The starting design is a 78-residue helical minibinder that lies against a helical surface of its target, a Fam-b protein from Plasmodium. All structures and binding outcomes here come from prediction rather than measurement.

Target: MENSQYYNRLVELNLLAEQIFCQNKKLLLIDNNLNGIRSTKGGYRRNEITKNVSKMSIHNNLFLTLNKTQINDHLDNVEKLLNEKRDKSREKRKALINDLIKLNPNVTELPLEEAKFLLR

Starting binder: SDEALIALAAELLDEAEAHIDASDLAGYGRVIAQVREIILQVDLPLELMDAYEDIVDRAYDLNKELQRKQGEDEARNQ

Backbone model:
């Protein structure tokens, strides 16, 4: 029976690590999308994208029906939303890391690679 | 597909909760191990991110509930 409490604590630590990895995956995806938005805004500023839109198929009608101002406003709104999601995810990850430290207060005794992985 | 894996994980978490309610530790252990394997296999696009996060959060919460219930049972038996 004491083995079940020990195993449940190990499961708890593993699931908490998986929650932290989830936030890391989320932040990576958000950063990739933000980089794409910045690249697209740069393309419109240099007029590179609008030159390629006038000959698009019917599958690109939504893209063709927006002027430069409407596209930039949409990109700004998406960027704002992604920044808010990023801030929330960073706060959640910080709280999860603090919970991990509470469960294992001797985290500094872990091998360096495991400590870097768990605390990043 | 990742959508199918997430749906399976949700069903497995429903089973894990039922095992907790029935005090079936072995059943819980088998099911939660399956959920953890699914969590490791899913590679997410942005639009599935919230559903994936909910699965991971539910798994953690159920394990905490199991620990609480075991603590109450042990206190009652002492």
């Amino acid at each position: 029976m004491e083995n079940s409490q020990y195993y449940n604590r190990l499961v708890e630590l593993n699931l908490l690590a998986e929650q932290i990895f989830c936030q890391n995956k989320k932040l990576l995806l958000i950063d990739n999308n933000l980089n794409g938005i910045r690249s697209t805004k740069g393309g419109y500023r240099r007029n590179e994208i609008t030159k390629n839109v006038s000959k698009m198929s019917i599958h690109n009608n939504l893209f063709l029906t927006l002027n430069k101002t409407q596209i930039n406003d949409h990109l700004d709104n998406v960027e704002k939303l992604l920044n808010e999601k990023r801030d929330k995810s960073r706060e959640k990850r910080k709280a999860l890391i603090n919970d991990l430290i509470k469960l294992n207060p001797n985290v500094t005794e872990l091998p360096l690679e495991e400590a870097k992985f768990l605390l990043r | 597909s990742d959508e199918a894996l997430i749906a399976l994980a949700a069903e497995l978490l429903d089973e894990a909760e039922a095992h907790i309610d029935a005090s079936d530790l072995a059943g819980y252990g088998r099911v939660i191990a399956q959920v953890r394997e699914i969590i490791l296999q899913v590679d997410l696009p942005l639009e599935l991110m919230d559903a994936y996060e909910d699965i991971v959060d539910r798994a953690y919460d159920l394990n905490k509930e199991l620990q609480r219930k075991q603590g109450e049972d042990e206190a009652r038996n002492q």

The binder's third helix supplies most of the interface, running from Met49 beside target Lys26 to Gln70 beside target Asn8. From helix 2, Arg36 makes a salt bridge to target Glu18. Each trial alters the best design so far, the incumbent. Residues belong to the binder unless marked as the target's.

## Trial 1

Does Asp57Tyr/Tyr60Phe damage the interface?

Prediction: Yes, binding likely suffers greatly. Asp57 hydrogen-bonds to target Gln19 and pairs with target Lys92, while Tyr60 hydrogen-bonds to target Glu12. The swaps remove a charge and a hydroxyl, but the variant cannot be placed reliably, and neither swap can be blamed alone.

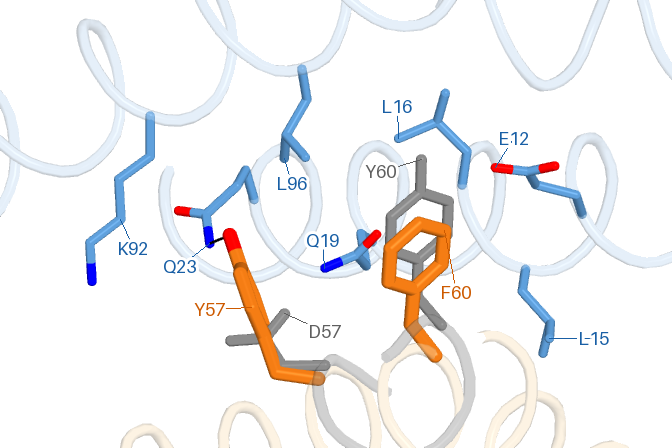
Asp57Tyr/Tyr60Phe near target Glu12, Gln19 and Lys92, with old side chains gray, new ones orange and target residues blue. The close-ups each come from a single predicted structure, whose polar contacts are dashed; a bond that most other predictions lack is treated as absent in the text.

## Trial 2

Is Glu53Asp better, worse or a tie?

Prediction: Worse. Aspartate keeps the hydrogen bond to target Gln23 and the salt bridges to target Lys26 and Lys92, but no longer rests against target Cys22. With charge unchanged, glutamate's extra reach seems to matter.

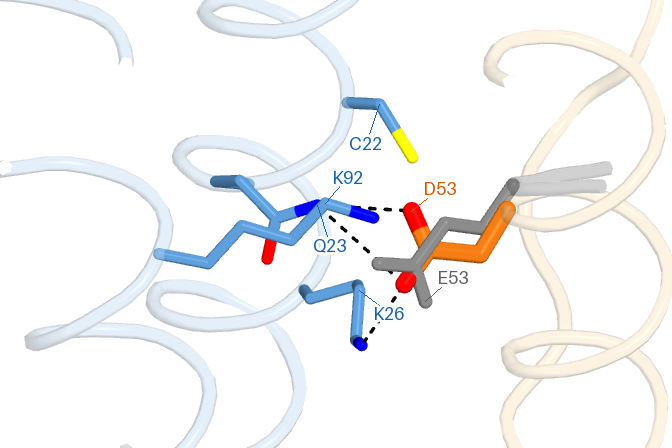
Glu53Asp beside target Cys22, Gln23, Lys26 and Lys92.

## Trial 3

What happens to affinity with Gln70Thr?

Prediction: Affinity holds steady. The shorter threonine gives up a hydrogen bond to target Asn8, suggesting that this bond at the edge of the interface contributes little.

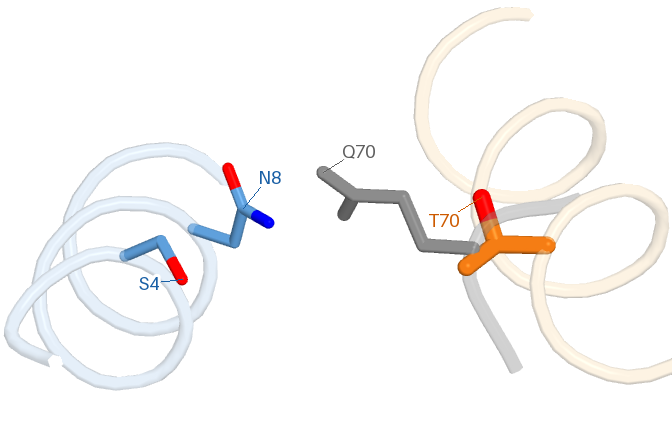
Gln70Thr near target Ser4 and Asn8.

## Trial 4

Does Glu53Gln/Val56Lys bind more tightly or more loosely than the incumbent?

Prediction: Far more loosely. No dependable bound structure emerges. Glutamine lacks the charge that pairs Glu53 with target Lys26 and Lys92, and lysine puts a long, positive chain where valine fits against target Glu18 and Gln19. Either swap could be costly.

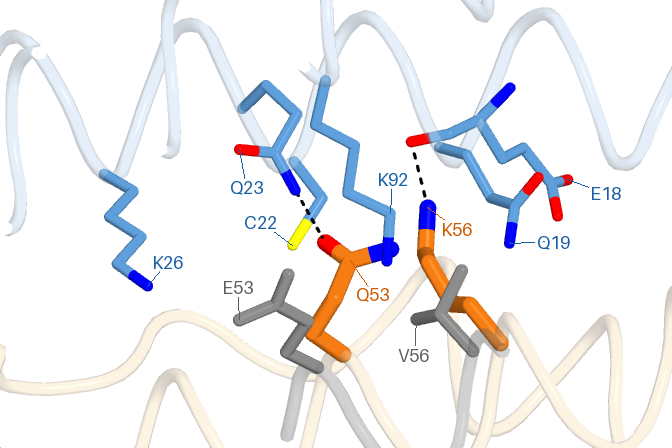
Glu53Gln/Val56Lys with target Glu18, Gln19, Lys26 and Lys92.

## Trial 5

Does Leu66Tyr harm the interface?

Prediction: No, binding likely holds. Leucine has no lasting contact with the target, and tyrosine only grazes target Asn8. Elsewhere, one salt bridge forms as another breaks.

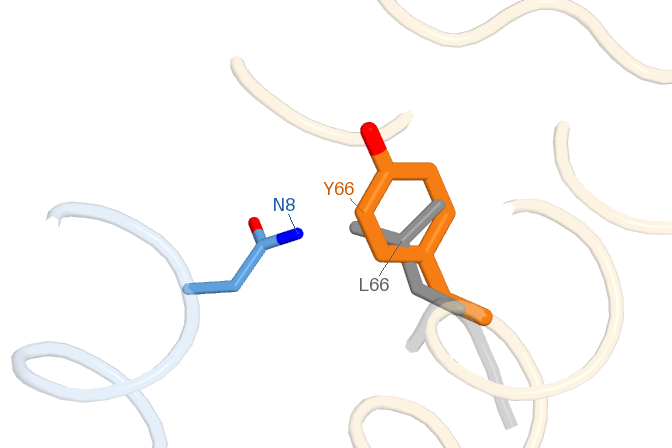
Leu66Tyr beside target Asn8.

## Trial 6

Which tag fits Tyr52Gln: better, worse or tie?

Prediction: Worse. Tyr52, on helix 3, lies against target Cys22 and hydrogen-bonds to target Lys25. Glutamine probably cannot replace the ring's broad packing surface, though the variant's placement is too uncertain to confirm this.

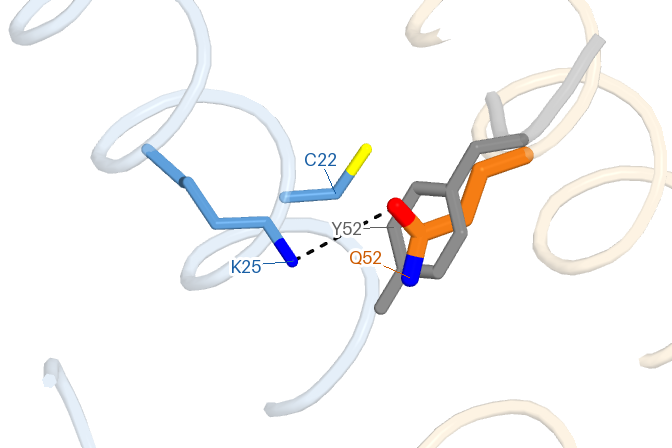
Tyr52Gln with target Cys22 and Lys25.

## Trial 7

How does affinity respond to Val56Asn?

Prediction: Affinity falls. Valine nestles against target Glu18 and Gln19, whereas asparagine hardly meets them, and Arg36 loses its salt bridge to target Glu18. A polar amide in this central spot may shed water without gaining good partners.

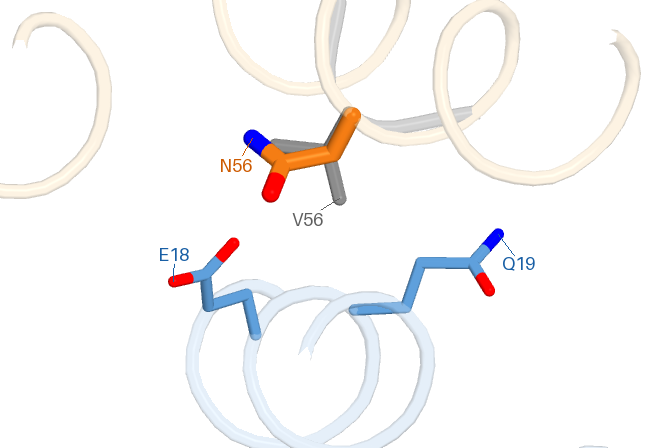
Val56Asn facing target Glu18 and Gln19.

## Trial 8

Does Gln67Ile tighten or loosen binding?

Prediction: It tightens binding. Glutamine's hydrogen bond to target Glu12 gives way to isoleucine packing against target Asn8, Arg9 and Glu12, whose carbon atoms offer a surface despite their polar tips. Tyr60 and Lys64 lose their polar links to target Glu12, while Leu46 and Ala59 gain nonpolar contacts. The packing appears to outweigh the losses, and this variant becomes the incumbent.

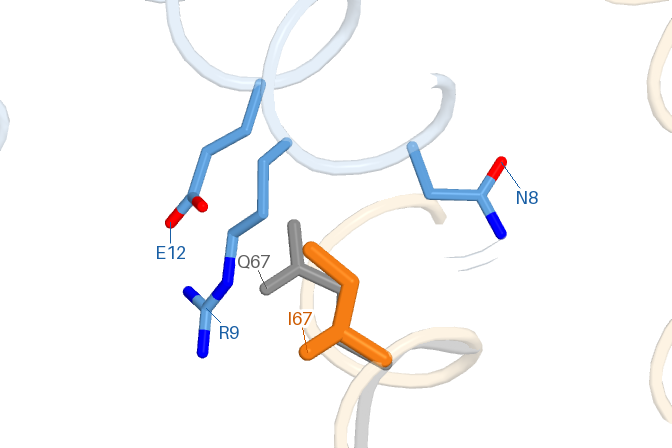
Gln67Ile among target Asn8, Arg9 and Glu12.

## Trial 9

Is Arg36Gln damaging to the interface?

Prediction: No, binding likely holds. In this incumbent, Arg36 leans on target Asn14 and Leu15. Glutamine only skims that patch, so the packing seems dispensable, or is offset by new contacts from Asp43 and Met49.

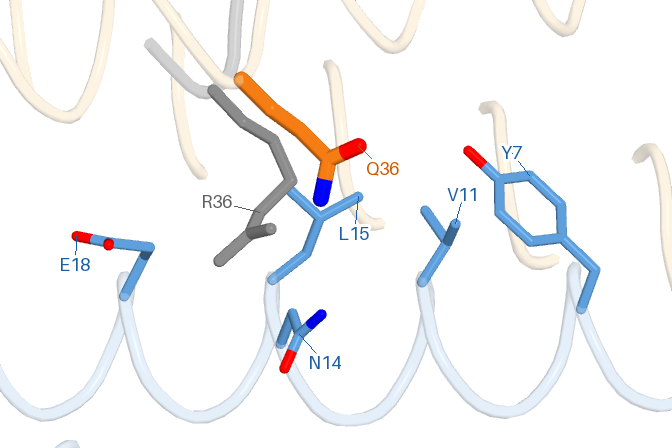
Arg36Gln near target Tyr7, Val11, Asn14 and Leu15.

## Trial 10

Does Leu5Ile/Ile39Val rate as better, worse or a tie?

Prediction: Better. Position 5, in helix 1, has no stable target contact either way. In helix 2, Val39 draws back from target Glu18, while Leu40 reaches target Phe117, Asp43 pairs with target Lys25 and Leu46 meets target Ile30. A smaller residue at 39 may let its neighbors settle, but the swaps are not tested separately. Both carry forward.

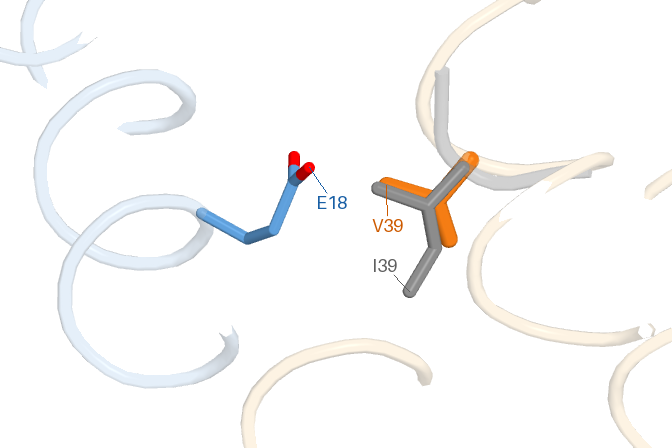
Ile39Val beside target Glu18.

## Trial 11

What does Met49Trp do to affinity?

Prediction: Affinity falls. Tryptophan keeps methionine's contacts with target Lys25, Lys26 and Leu29 and adds a hydrogen bond to the backbone of target Cys22. However, Leu40, Glu53 and Val56 each lose some packing, so the bulky ring may unsettle the wider fit.

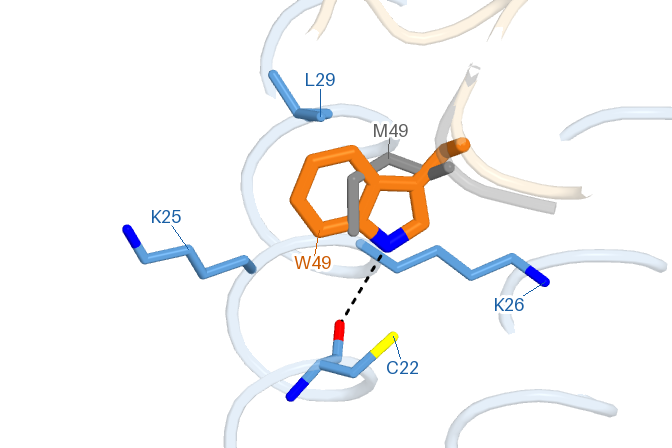
Met49Trp among target Cys22, Lys25, Lys26 and Leu29.

## Trial 12

Is binding tighter or looser with Arg36Leu?

Prediction: Neither; it binds about as well. Leucine keeps the contact with target Leu15 and drops target Asn14. As with glutamine, arginine's charge appears unnecessary in this arrangement.

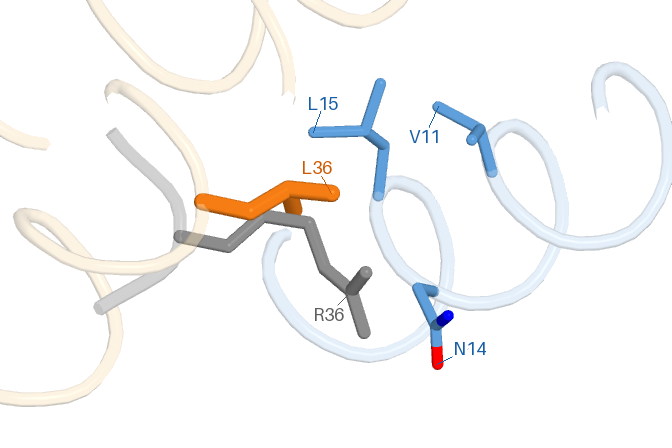
Arg36Leu near target Val11, Asn14 and Leu15.

## Trial 13

Does Leu40Phe/Leu46Val weaken the interface?

Prediction: Yes, binding likely suffers. Phe40 exchanges target Phe117 for target Leu15 and Arg120, while the shorter Val46 keeps target Leu29 but loses target Ile30. Crowding at 40 or lost reach at 46 could be responsible.

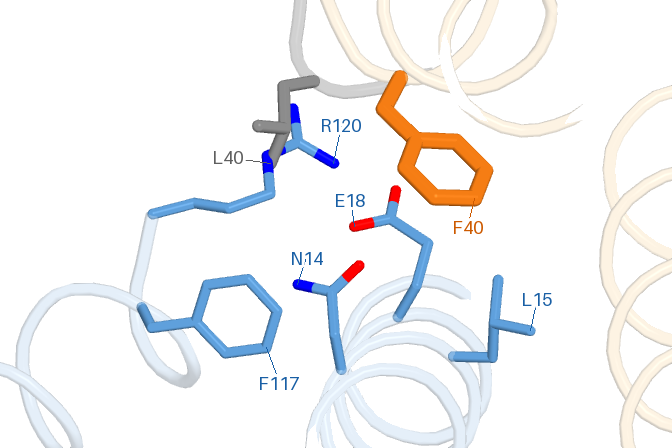
Leu40Phe with target Leu15, Glu18, Phe117 and Arg120.

## Trial 14

Better, worse or tie: where does Glu74Ala land?

Prediction: Tie. Alanine loses a hydrogen bond to target Gln5. Near the end of helix 3, that bond probably competes with water and adds little.

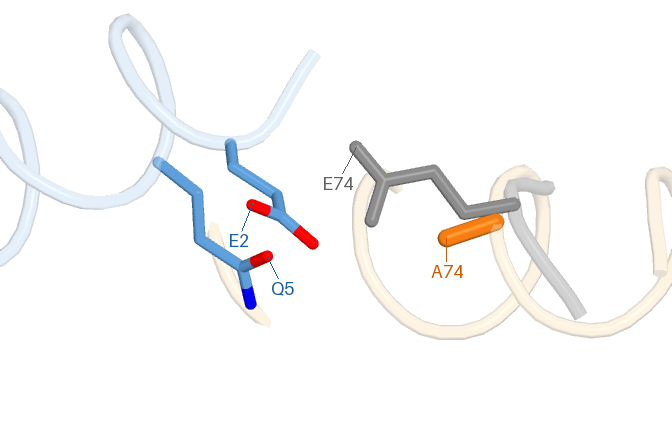
Glu74Ala near target Glu2 and Gln5.

## Trial 15

What happens to affinity when Met49Thr/Tyr52Ala is introduced?

Prediction: Affinity falls. Thr49 retains target Lys26 but loses target Lys25 and Leu29, and Ala52 scarcely reaches target Cys22. Both swaps thin the packing on one stretch of helix, and their shares of the loss are unknown.

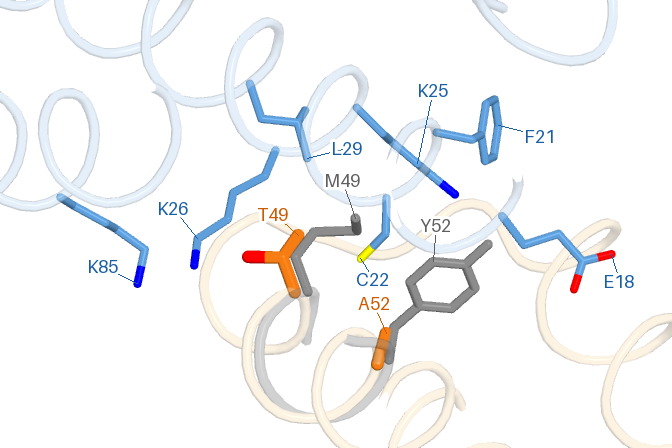
Met49Thr/Tyr52Ala facing target Cys22, Lys25, Lys26 and Leu29.

## Trial 16

Does Val39Ile/Asp50Pro hold the target more tightly or more loosely?

Prediction: More loosely. Ile39 again presses against target Glu18. Proline removes Asp50's salt bridges to target Lys26 and Lys85 and, lacking a backbone NH, may distort helix 3. Both swaps could contribute.

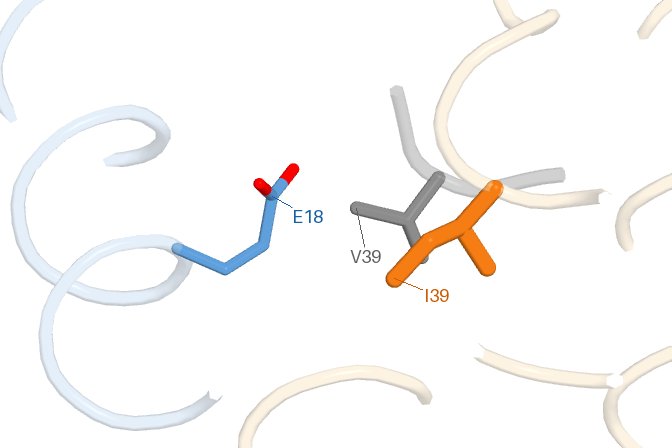
Val39Ile beside target Glu18.

## Trial 17

Does Tyr52Gln/Gln70Ser impair the interface?

Prediction: Yes, binding likely suffers. Gln52 loses the ring's contact with target Cys22, and Ser70 loses the hydrogen bond to target Asn8. Trials 3 and 6 suggest that position 52 is the likelier cause.

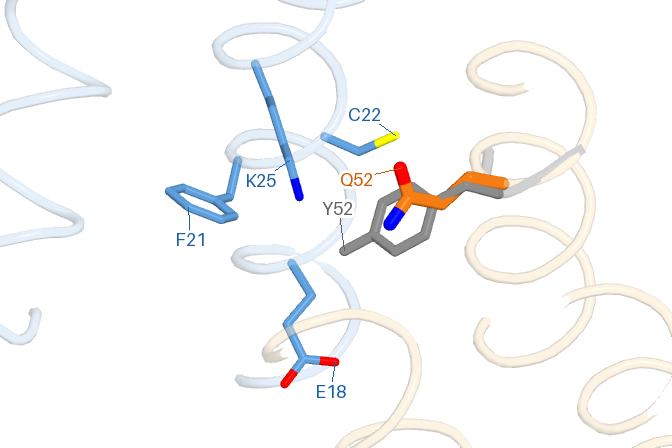
Tyr52Gln with target Glu18, Phe21, Cys22 and Lys25.

## Trial 18

Would you tag Gly71Asn as better, worse or a tie?

Prediction: Tie. Glycine and asparagine both merely brush target Gln5, so the added side chain seems to find no useful partner.

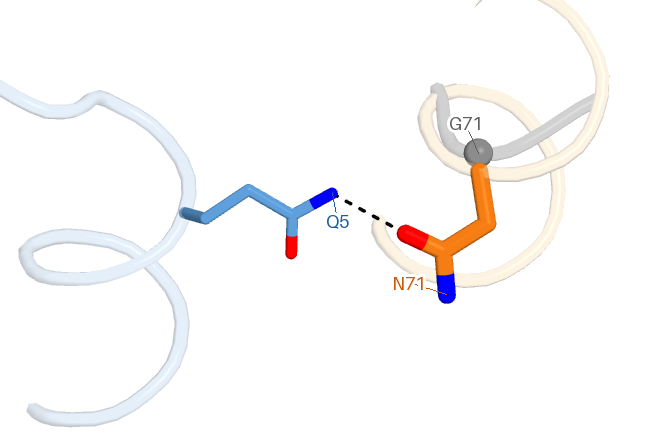
Gly71Asn near target Gln5.

## Trial 19

What becomes of affinity with Val39Ala?

Prediction: Affinity rises. Valine only grazes target Glu18, whereas alanine sits against target Phe21 and its backbone hydrogen-bonds to target Lys25. Arg36 and Leu40 also move onto target Phe21, leaving target Leu15 and Phe117, and Ile32 meets target Glu18. The small side chain apparently lets helix 2 reseat around the aromatic ring. The swap is kept.

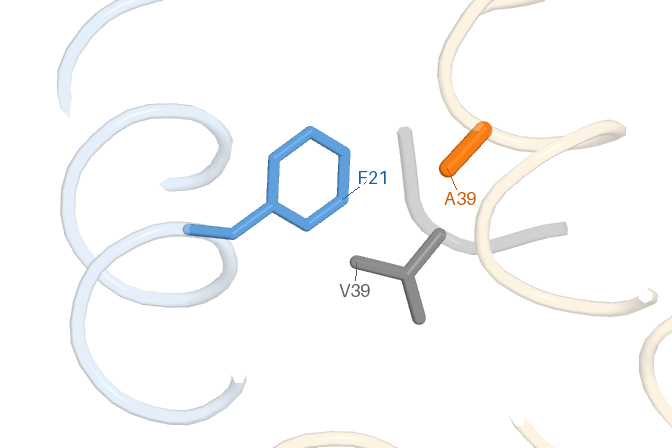
Val39Ala beside target Phe21, with the old binder laid onto the new pose.

## What the target wants

The best design overall carries Leu5Ile/Ile39Ala/Gln67Ile. It is predicted to bind far better than the start, with a confidently modelled interface.

Final binder: SDEAIIALAAELLDEAEAHIDASDLAGYGRVIAQVREIALQVDLPLELMDAYEDIVDRAYDLNKELIRKQGEDEARNQ

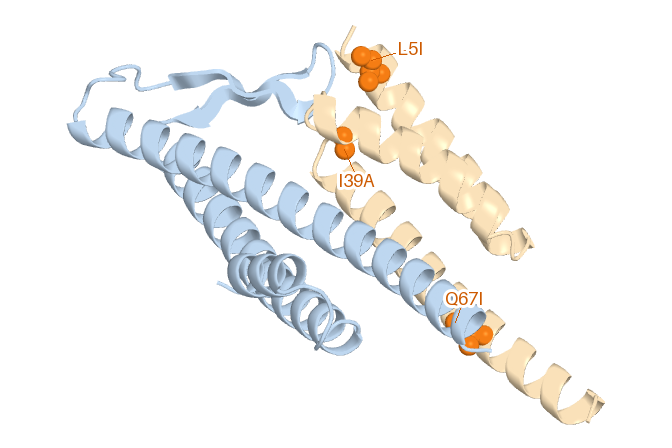
The final complex, with the target pale blue, the binder pale orange and the Leu5Ile/Ile39Ala/Gln67Ile side chains as orange spheres.

The predictions favor a third helix that combines close packing with acidic partners for the target's lysines. Asp50, Glu53 and Asp57 meet the cluster of target Lys26, Lys85 and Lys92, with glutamate preferred over aspartate at 53. Packing comes from Leu46, flexible Met49, aromatic Tyr52 and Tyr60, compact Val56 and nonpolar Ile67, although positions 46, 50, 57 and 60 are tested only in paired swaps. On helix 2, they favor a small residue at 39, with Leu40 alongside it on target Phe21.

Positions 36, 66, 70, 71 and 74 tolerate the single swaps tried. The predictions argue against stripping out the central acids, enlarging 49 to tryptophan, removing the ring at 52 or making 56 polar, and they suggest caution with proline inside helix 3.